# Designing a minibinder against a TfoX N-terminal domain

The target was a TfoX N-terminal domain-containing protein from Acidihalobacter.

Target sequence: MAKPHPDSEFVAYVLELMQPLGPVRARRMFGGHGLFLDDRMFALIVHGTLYLKTDDQNRKAFERHGLPPFSYTARNRVVSIAYHQAPEDSLEDADAMRAWAQSARAASLRAAR

Starting binder: QLSRSKKELIQQLKQLLIALAAMPSEEAEKAYDKAAKKYKNVEDMTEEQLEKLVDELQKFIEKFQ

Predicted starting complex, target first:
Amino acid sequence: MAKPHPDSEFVAYVLELMQPLGPVRARRMFGGHGLFLDDRMFALIVHGTLYLKTDDQNRKAFERHGLPPFSYTARNRVVSIAYHQAPEDSLEDADAMRAWAQSARAASLRAAR
Amino acid sequence: QLSRSKKELIQQLKQLLIALAAMPSEEAEKAYDKAAKKYKNVEDMTEEQLEKLVDELQKFIEKFQ
Repeated sequence: MAKPHPDSEFVAYVLELMQPLGPVRARRMFGGHGLFLDDRMFALIVHGTLYLKTDDQNRKAFERHGLPPFSYTARNRVVSIAYHQAPEDSLEDADAMRAWAQSARAASLRAAR
Repeated sequence: QLSRSKKELIQQLKQLLIALAAMPSEEAEKAYDKAAKKYKNVEDMTEEQLEKLVDELQKFIEKFQ
């Protein structure tokens, strides 16, 4: 049997919590997993950390909770993408996960326009 | 066995591919697919080739951010 990815158990756990949103699918990517509904990515898992899609409408809620965006360094600059770390409460409570993940799904649908 | 500088370049490449995959455009999707194809052979790439790929992806992402 092939060695499982280190995040495989965490991905399965998150998918279980997200069941109320519908048929969320995880797609393995380089360095992590993307989480999709209707072929639209709305969440990202990297090194055991869940990030949720943000935009101008929902970003302040993440910022008020001190939830940083996924960031990397490019050409001596820190670059952030519009995915913010999910709050700890969302990983412990399915009702909290539903609310935060639905906010991310709404942002992903707005980006598709 | 991979050198430390090569390992660091591969890690940076992974982060750039994640960022590219998160972009909601057809141009980004095409760029991701092209880069992902090159990434399948990353262990055979030299540090110079890896640096060039990283630089190209960084420029692409900056153009659209």

All structures and binding effects here are model predictions, and experiments might show otherwise.

## Trial 1

Ala19→Val and Tyr32→Val replaced binder residues that lay against target Tyr72 and Phe30, from helices 1 and 2 respectively. The variant was predicted to bind worse than the starting design, which remained the incumbent. No reliable pose emerged. Valine is a poor helix former, which may have mattered at either site.

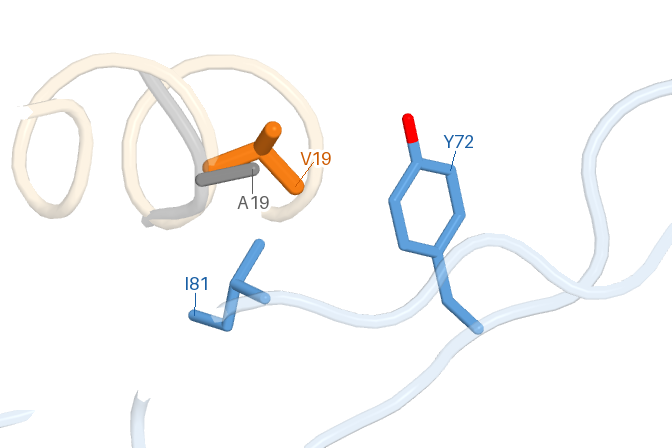
Ala19→Val near target Tyr72 and Ile81, with the old side chain gray, the new one orange and target residues blue. Here and below, any dashes link polar atoms that lie close in one sampled model; the text counts only contacts that most of the models share.

## Trial 2

In helix 3, Gln58→Met changed a residue touching target Ala74, and Glu62→Trp one without a steady partner. The pair underperformed in silico and was dropped. The model could not place the binder confidently, leaving the cause unclear.

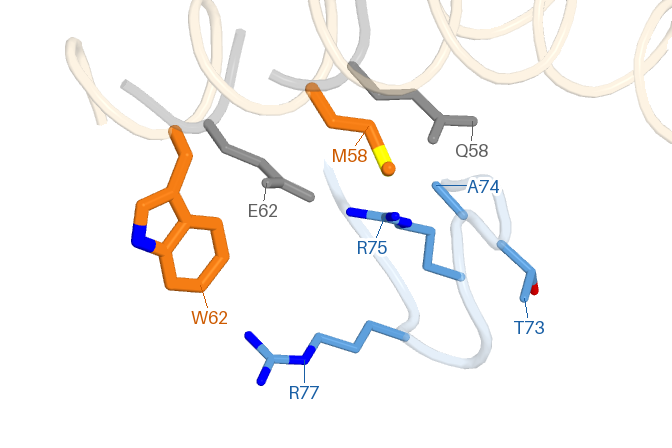
Gln58→Met and Glu62→Trp near target Ala74, Arg75 and Arg77.

## Trial 3

Gln12→Phe, Leu16→Phe and Ala22→Leu in helix 1 accompanied Gln58→Arg. The old residues respectively grazed target Thr73 and rested on Tyr72, Tyr83 and Ala74. The modelled interaction got weaker, and the incumbent stood. The pose was uncertain, though four larger side chains may have crowded the interface.

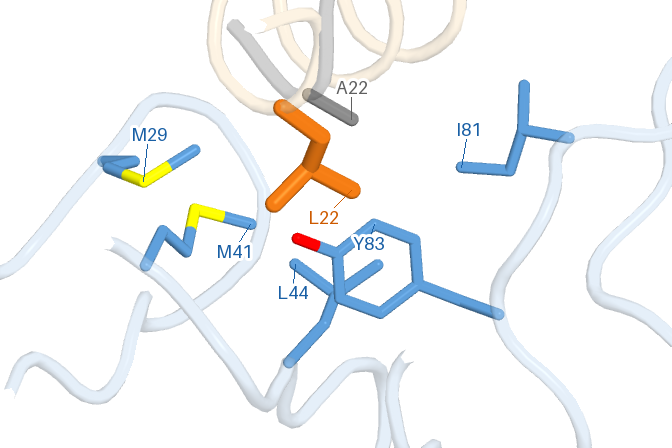
Ala22→Leu overlaid on the incumbent's pose, near target Met41, Leu44 and Tyr83.

## Trial 4

Pro24→Asp altered a loop residue with no lasting target contact, and Gln58→Val replaced the neighbor of target Ala74. This design was predicted to bind better and became the incumbent. Asp24 formed a salt bridge with target Lys53 and touched Ala111, while Val58 met target Arg77 and Val79. Binder Glu51 also paired with target Arg75. Charge pairing and nonpolar packing could both have helped.

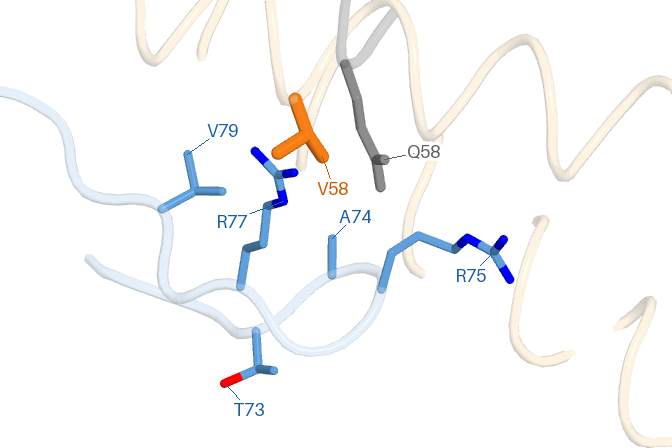
Gln58→Val near target Ala74, Arg77 and Val79.

## Trial 5

Lys14→Glu and Ala36→Met changed residues that respectively packed against and skimmed target Phe30. Ala19→Val and Ala22→Gly changed those on target Tyr72 and Tyr83. The set underperformed in silico and was discarded. Glu14 and Met36 both contacted target Phe30, Val19 shifted to target Ile81, and Gly22 only brushed target Met41. Binder Asp24 lost its partners, suggesting that this end of helix 1 sat less well.

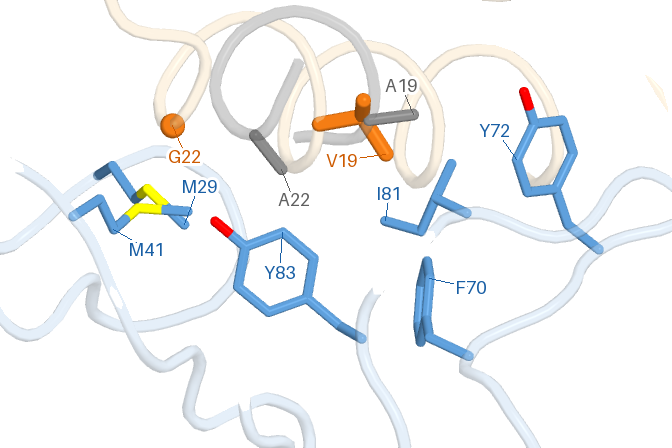
Ala19→Val and Ala22→Gly near target Tyr72, Ile81 and Tyr83.

## Trial 6

Val54→Ala and Asp55→Ser shortened two helix 3 residues touching target Arg75, the aspartate through a salt bridge. Predicted binding was essentially unchanged, so the incumbent stayed. Neither new residue held a contact, and binder Glu51 also released target Arg75. These contacts were apparently dispensable, or were offset as binder Ile18 gained target Val46 and Phe70.

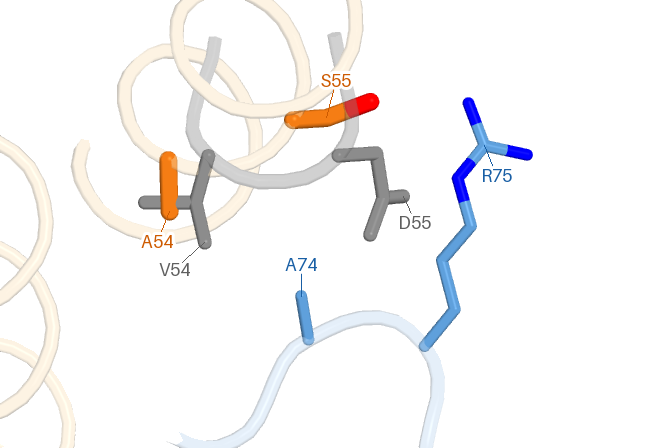
Val54→Ala and Asp55→Ser beside target Ala74 and Arg75.

## Trial 7

Leu16→Ile and Val58→Ile changed residues lying on target Tyr72 and on Arg77 and Val79, respectively. Glu51→Gln and Glu62→Tyr neutralized the salt-bridge partners of target Arg75 and Arg77. The variant was predicted to bind worse and was set aside. Ile16 kept target Tyr72, but Ile58 moved to Ala74, Gln51 scarcely reached Arg75, and Tyr62 found no partner. Helix 3 seemed to have loosened, though no single substitution could be blamed.

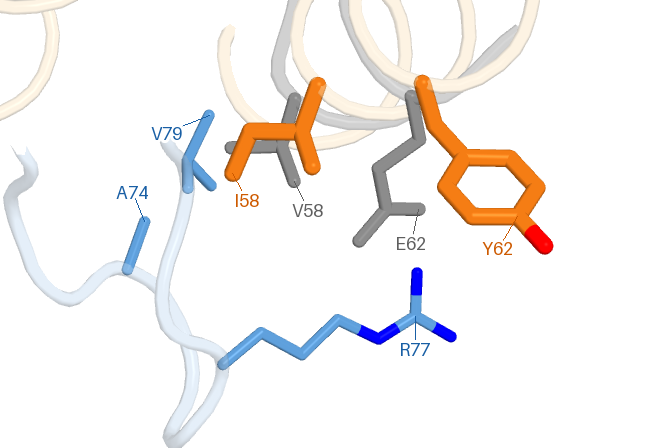
Val58→Ile and Glu62→Tyr near target Ala74, Arg77 and Val79.

## Trial 8

Val54→Asp replaced a residue resting on target Arg75. Gln65→Thr shortened the binder's last residue, which hydrogen-bonded to the backbone of target Ser80 and touched Ile81. The modelled interaction weakened, leaving the incumbent in place. Neither replacement kept a contact. Since alanine at 54 had been tolerated, the likelier costs were the lost Gln65 contacts or aspartate's poor fit in a helix.

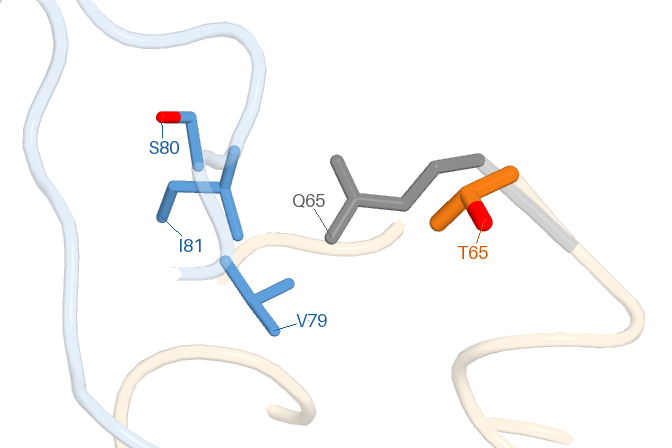
Gln65→Thr near target Val79, Ser80 and Ile81.

## Trial 9

Leu17→Glu and Ala22→Ile altered residues on target Phe30 and Tyr83, while Asp24→Lys and Glu51→Gln removed the acids paired with target Lys53 and Arg75. Predicted binding was far worse, and the set was rejected. No dependable pose was found. A charge against the target's Phe30 ring and a lysine facing its Lys53 were both plausible liabilities.

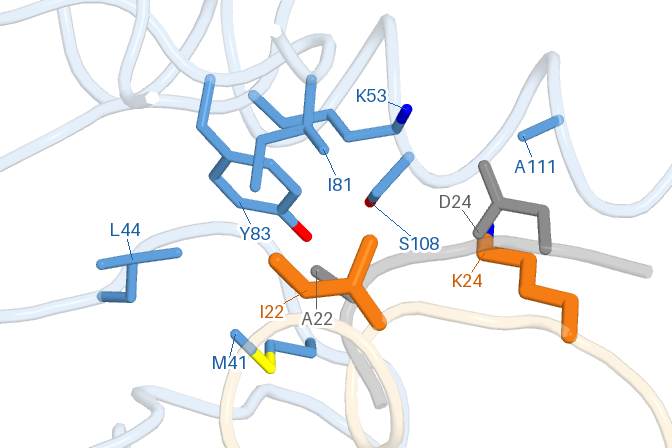
Ala22→Ile and Asp24→Lys near target Met41, Lys53 and Tyr83.

## Trial 10

Leu9→Phe and Glu51→Trp put aromatic rings where the binder had respectively grazed and formed a salt bridge with target Arg75. Ala19→Leu changed the residue on target Tyr72, and Asp24→Gln the one on Lys53 and Ala111. The variant underperformed by a wide margin in silico and was dropped. Without a trustworthy pose, the loss could not be traced.

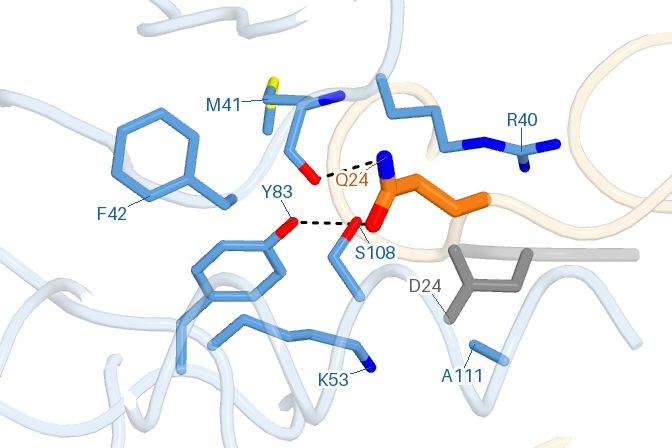
Asp24→Gln near target Arg40, Lys53 and Ala111.

## Trial 11

Ala19→Gly removed the methyl group on target Tyr72, and Asp24→Leu removed the charge facing target Lys53. The modelled interaction held level, and the incumbent was retained. Gly19 only skimmed target Ile81, while Leu24 packed against target Lys53, Ser108 and Ala111. Binder Ala22 gained a backbone hydrogen bond to target Tyr83. Packing could apparently stand in for the salt bridge.

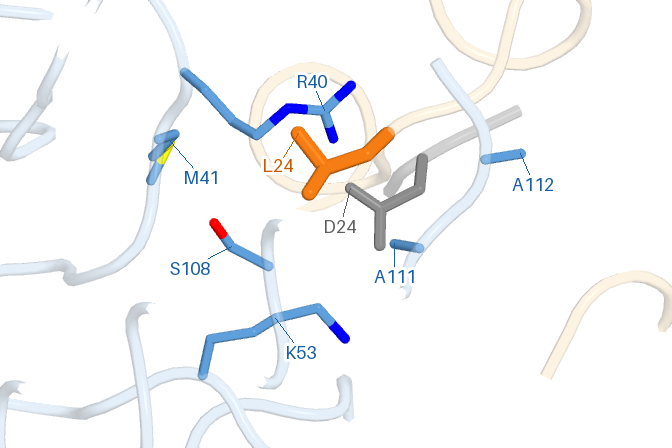
Asp24→Leu near target Lys53, Ser108 and Ala111.

## Trial 12

Gln12→Glu added a charge to a residue touching target Ala74, and Tyr32→Phe took the hydroxyl from a ring on target Phe30. The pair performed about like the incumbent in silico and was not adopted. Both residues kept their partners, suggesting that the hydroxyl contributed little.

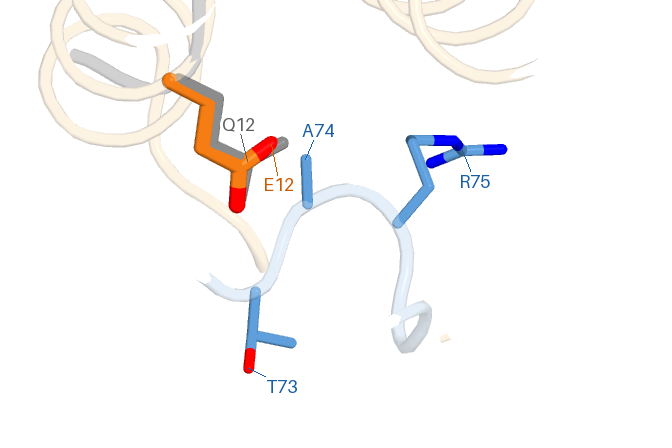
Gln12→Glu near target Thr73, Ala74 and Arg75.

## Trial 13

Lys59→Phe replaced a helix 3 residue that just reached target Arg77, and Glu62→Lys reversed the charge paired with that arginine. Predicted binding stayed about the same, as did the incumbent. Phe59 made no steady contact, while Lys62 hydrogen-bonded to the backbone of target Val78, perhaps offsetting the lost salt bridge.

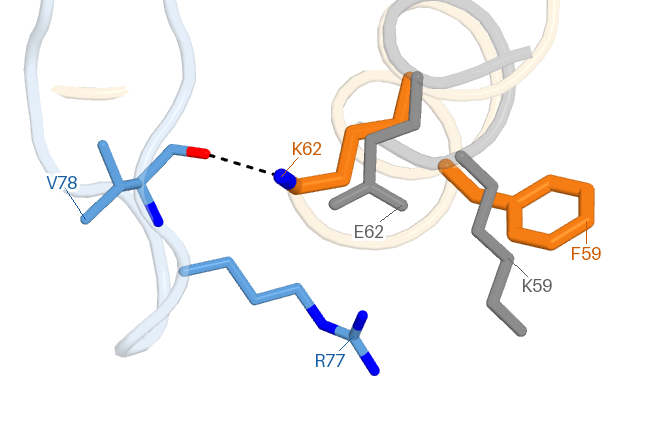
Glu62→Lys and Lys59→Phe near target Arg77 and Val78.

## Trial 14

Lys14→Leu, Leu16→Lys, Ile18→Ala and Ala22→Lys all fell in helix 1. The old residues touched, in order, target Phe30, Tyr72, Gly31 with Leu44, and Tyr83. The design was predicted to bind far worse and was discarded. Its pose was unresolved, but shrinking residue 18 and putting charges against aromatic residues probably undermined the hydrophobic interface.

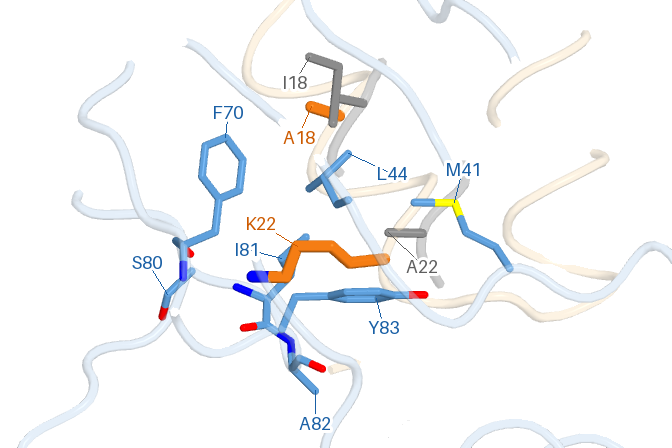
Ile18→Ala and Ala22→Lys overlaid on the incumbent's pose, near target Leu44, Phe70 and Tyr83.

## Trial 15

Ala22→Tyr enlarged the residue on target Tyr83, and Asp55→Gln neutralized a partner of target Arg75. The modelled interaction got weaker, so neither was kept. Tyr22 reached target Met29, His33, Met41, Leu44 and Val46 and hydrogen-bonded to the His33 backbone, while Gln55 still touched target Arg75. However, binder Ile18 lost target Leu44, and binder Asp24 lost target Ala111. The ring may have won its contacts by displacing its neighbors.

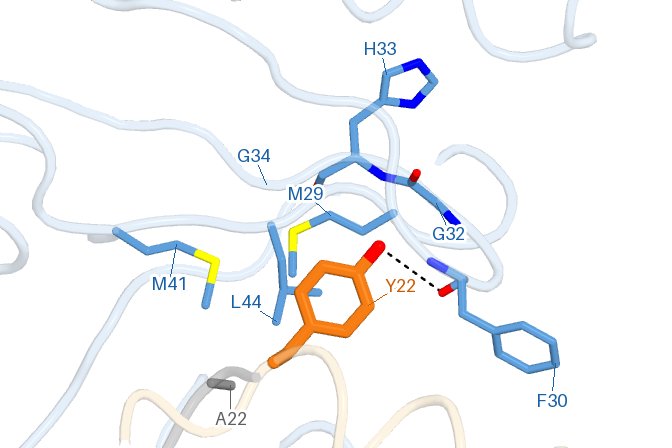
Ala22→Tyr near target Met29, His33, Met41 and Leu44.

## Trial 16

Glu51→Pro and Asp55→Gln removed both helix 3 acids paired with target Arg75. The variant matched the incumbent in silico, roughly, and did not replace it. Neither new residue held a contact, although binder Val58 moved onto target Arg75. These salt bridges again looked optional, which pointed to Tyr22 as the likelier cost in trial 15.

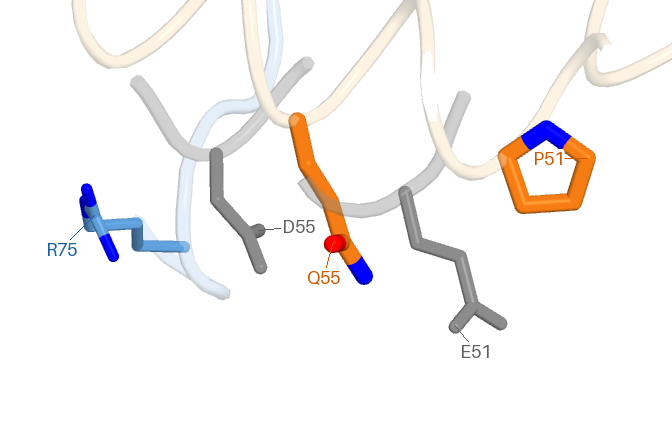
Asp55→Gln and Glu51→Pro beside target Arg75.

## Trial 17

Gln12→Glu and Ala19→Met changed the helix 1 residues on target Ala74 and Tyr72. The pair was predicted to bind far better and became the incumbent. Met19 spread across target Phe70, Ser71, Tyr72, Val79, Ser80 and Ile81. Glu12 hydrogen-bonded to target Tyr72 and formed a salt bridge with Arg75.

Glu12 had brought no evident gain in trial 12, so methionine was the likelier driver, although the two may have cooperated. Its flexible, unbranched chain seemed to suit a site where branched valine and leucine had appeared only in losing combinations.

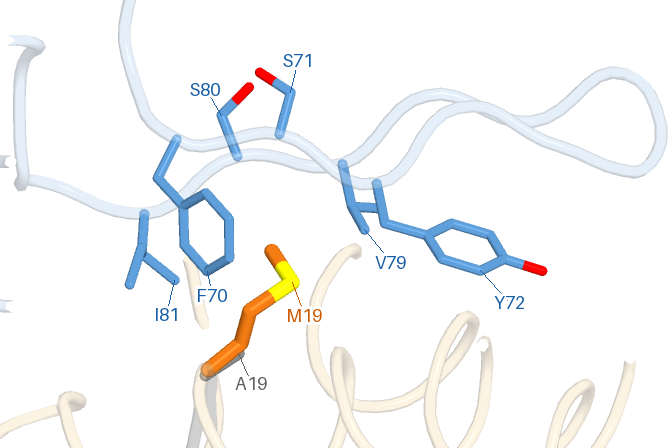
Ala19→Met among target Phe70, Tyr72, Val79 and Ile81.

## Trial 18

Gln15→Met replaced a residue touching target Phe70 and Tyr72 and hydrogen-bonding to the Ser71 backbone. Ile18→Phe enlarged one on target Met29, Gly31, Leu44 and Val46. Val58→Ile changed the residue on target Tyr72 and Arg77, and Glu62→Ile the one on Val79. Together they outperformed the incumbent in silico and were carried forward.

Met15 kept both aromatic partners and added target Gly31, while Phe18 extended to target Gly32 and His33. Ile58 covered target Ala74, Arg77 and Val79, with Ile62 also on Val79. Broader nonpolar packing was the likely reason, since glycines leave room for a ring to lie close to the backbone, but no substitution was tested alone.

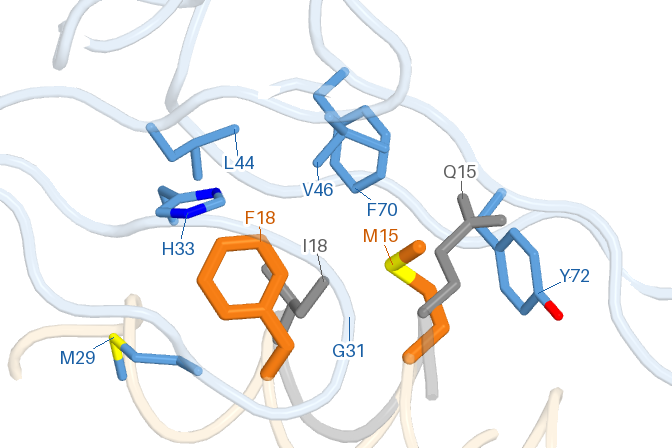
Ile18→Phe and Gln15→Met near target Met29, Gly31, Leu44 and Phe70.

## Trial 19

Leu16→Asn replaced a residue grazing target Tyr72 and Val79, and Phe18→Tyr added a hydroxyl to the ring among target Met29, His33 and Leu44. Ile58→Val and Ile62→Val trimmed two residues on target Val79. The modelled interaction became much weaker, and the incumbent stood.

Asn16 hydrogen-bonded to target Tyr72, and Tyr18 to the backbones of target His33 and Ile45. Val58 lost target Ala74, Val62 lost contact altogether, and binder Glu12 and Met15 each gave up contacts. The new hydrogen bonds may not have repaid the cost of burying polar groups and thinning the packing.

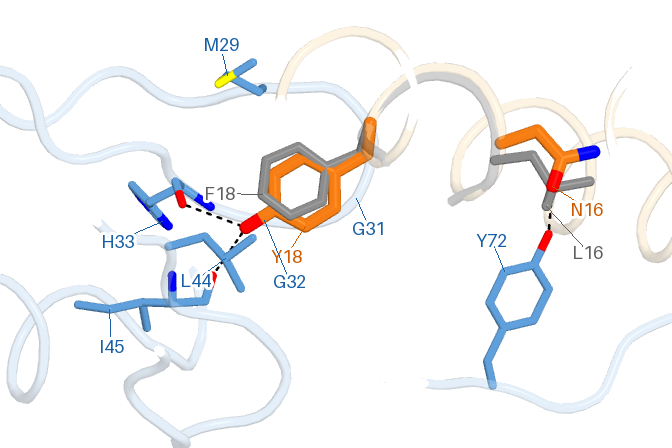
Phe18→Tyr and Leu16→Asn near target His33, Ile45 and Tyr72.

## The final design

The overall best came from trial 18. It carried Gln12→Glu, Gln15→Met, Ile18→Phe, Ala19→Met, Pro24→Asp, Gln58→Ile and Glu62→Ile, had a confidently modelled interface, and was predicted to bind far better than the starting design.

Final binder: QLSRSKKELIQELKMLLFMLAAMDSEEAEKAYDKAAKKYKNVEDMTEEQLEKLVDELIKFIIKFQ

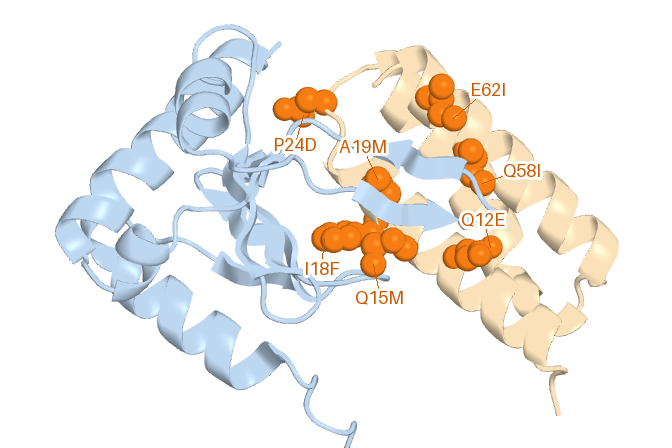
The final complex, with the target pale blue, the binder pale orange and side chains that differ from the start as orange spheres.

## What this target wants

The predictions favored a hydrophobic face on binder helix 1. That meant methionine at 19 against target Phe70, Tyr72, Val79 and Ile81, phenylalanine at 18 between target Met29, Leu44 and Val46, and methionine at 15 beside target Phe70 and Tyr72. Binder Leu17, Tyr32 and Tyr39 covered target Phe30. On helix 3, the best design placed isoleucines at 58, 61 and 62 against target Val79, with Gln65 bonding to the target's Ser80 backbone.

Acids suited the target's basic rim, with binder Glu12, Glu51 and Asp55 near target Arg75 and binder Asp24 finally paired with target Arg40. Yet the acids at 24, 51 and 55 could be replaced with little predicted change.

The predictions also favored keeping alanine at 22, since every replacement belonged to a losing variant. Other things to avoid, on the evidence of combined substitutions, were branched residues at 19, a small or hydroxyl-bearing residue at 18, and charged or polar groups at 16 and 17. Extra contacts and hydrogen bonds did not by themselves improve predicted binding.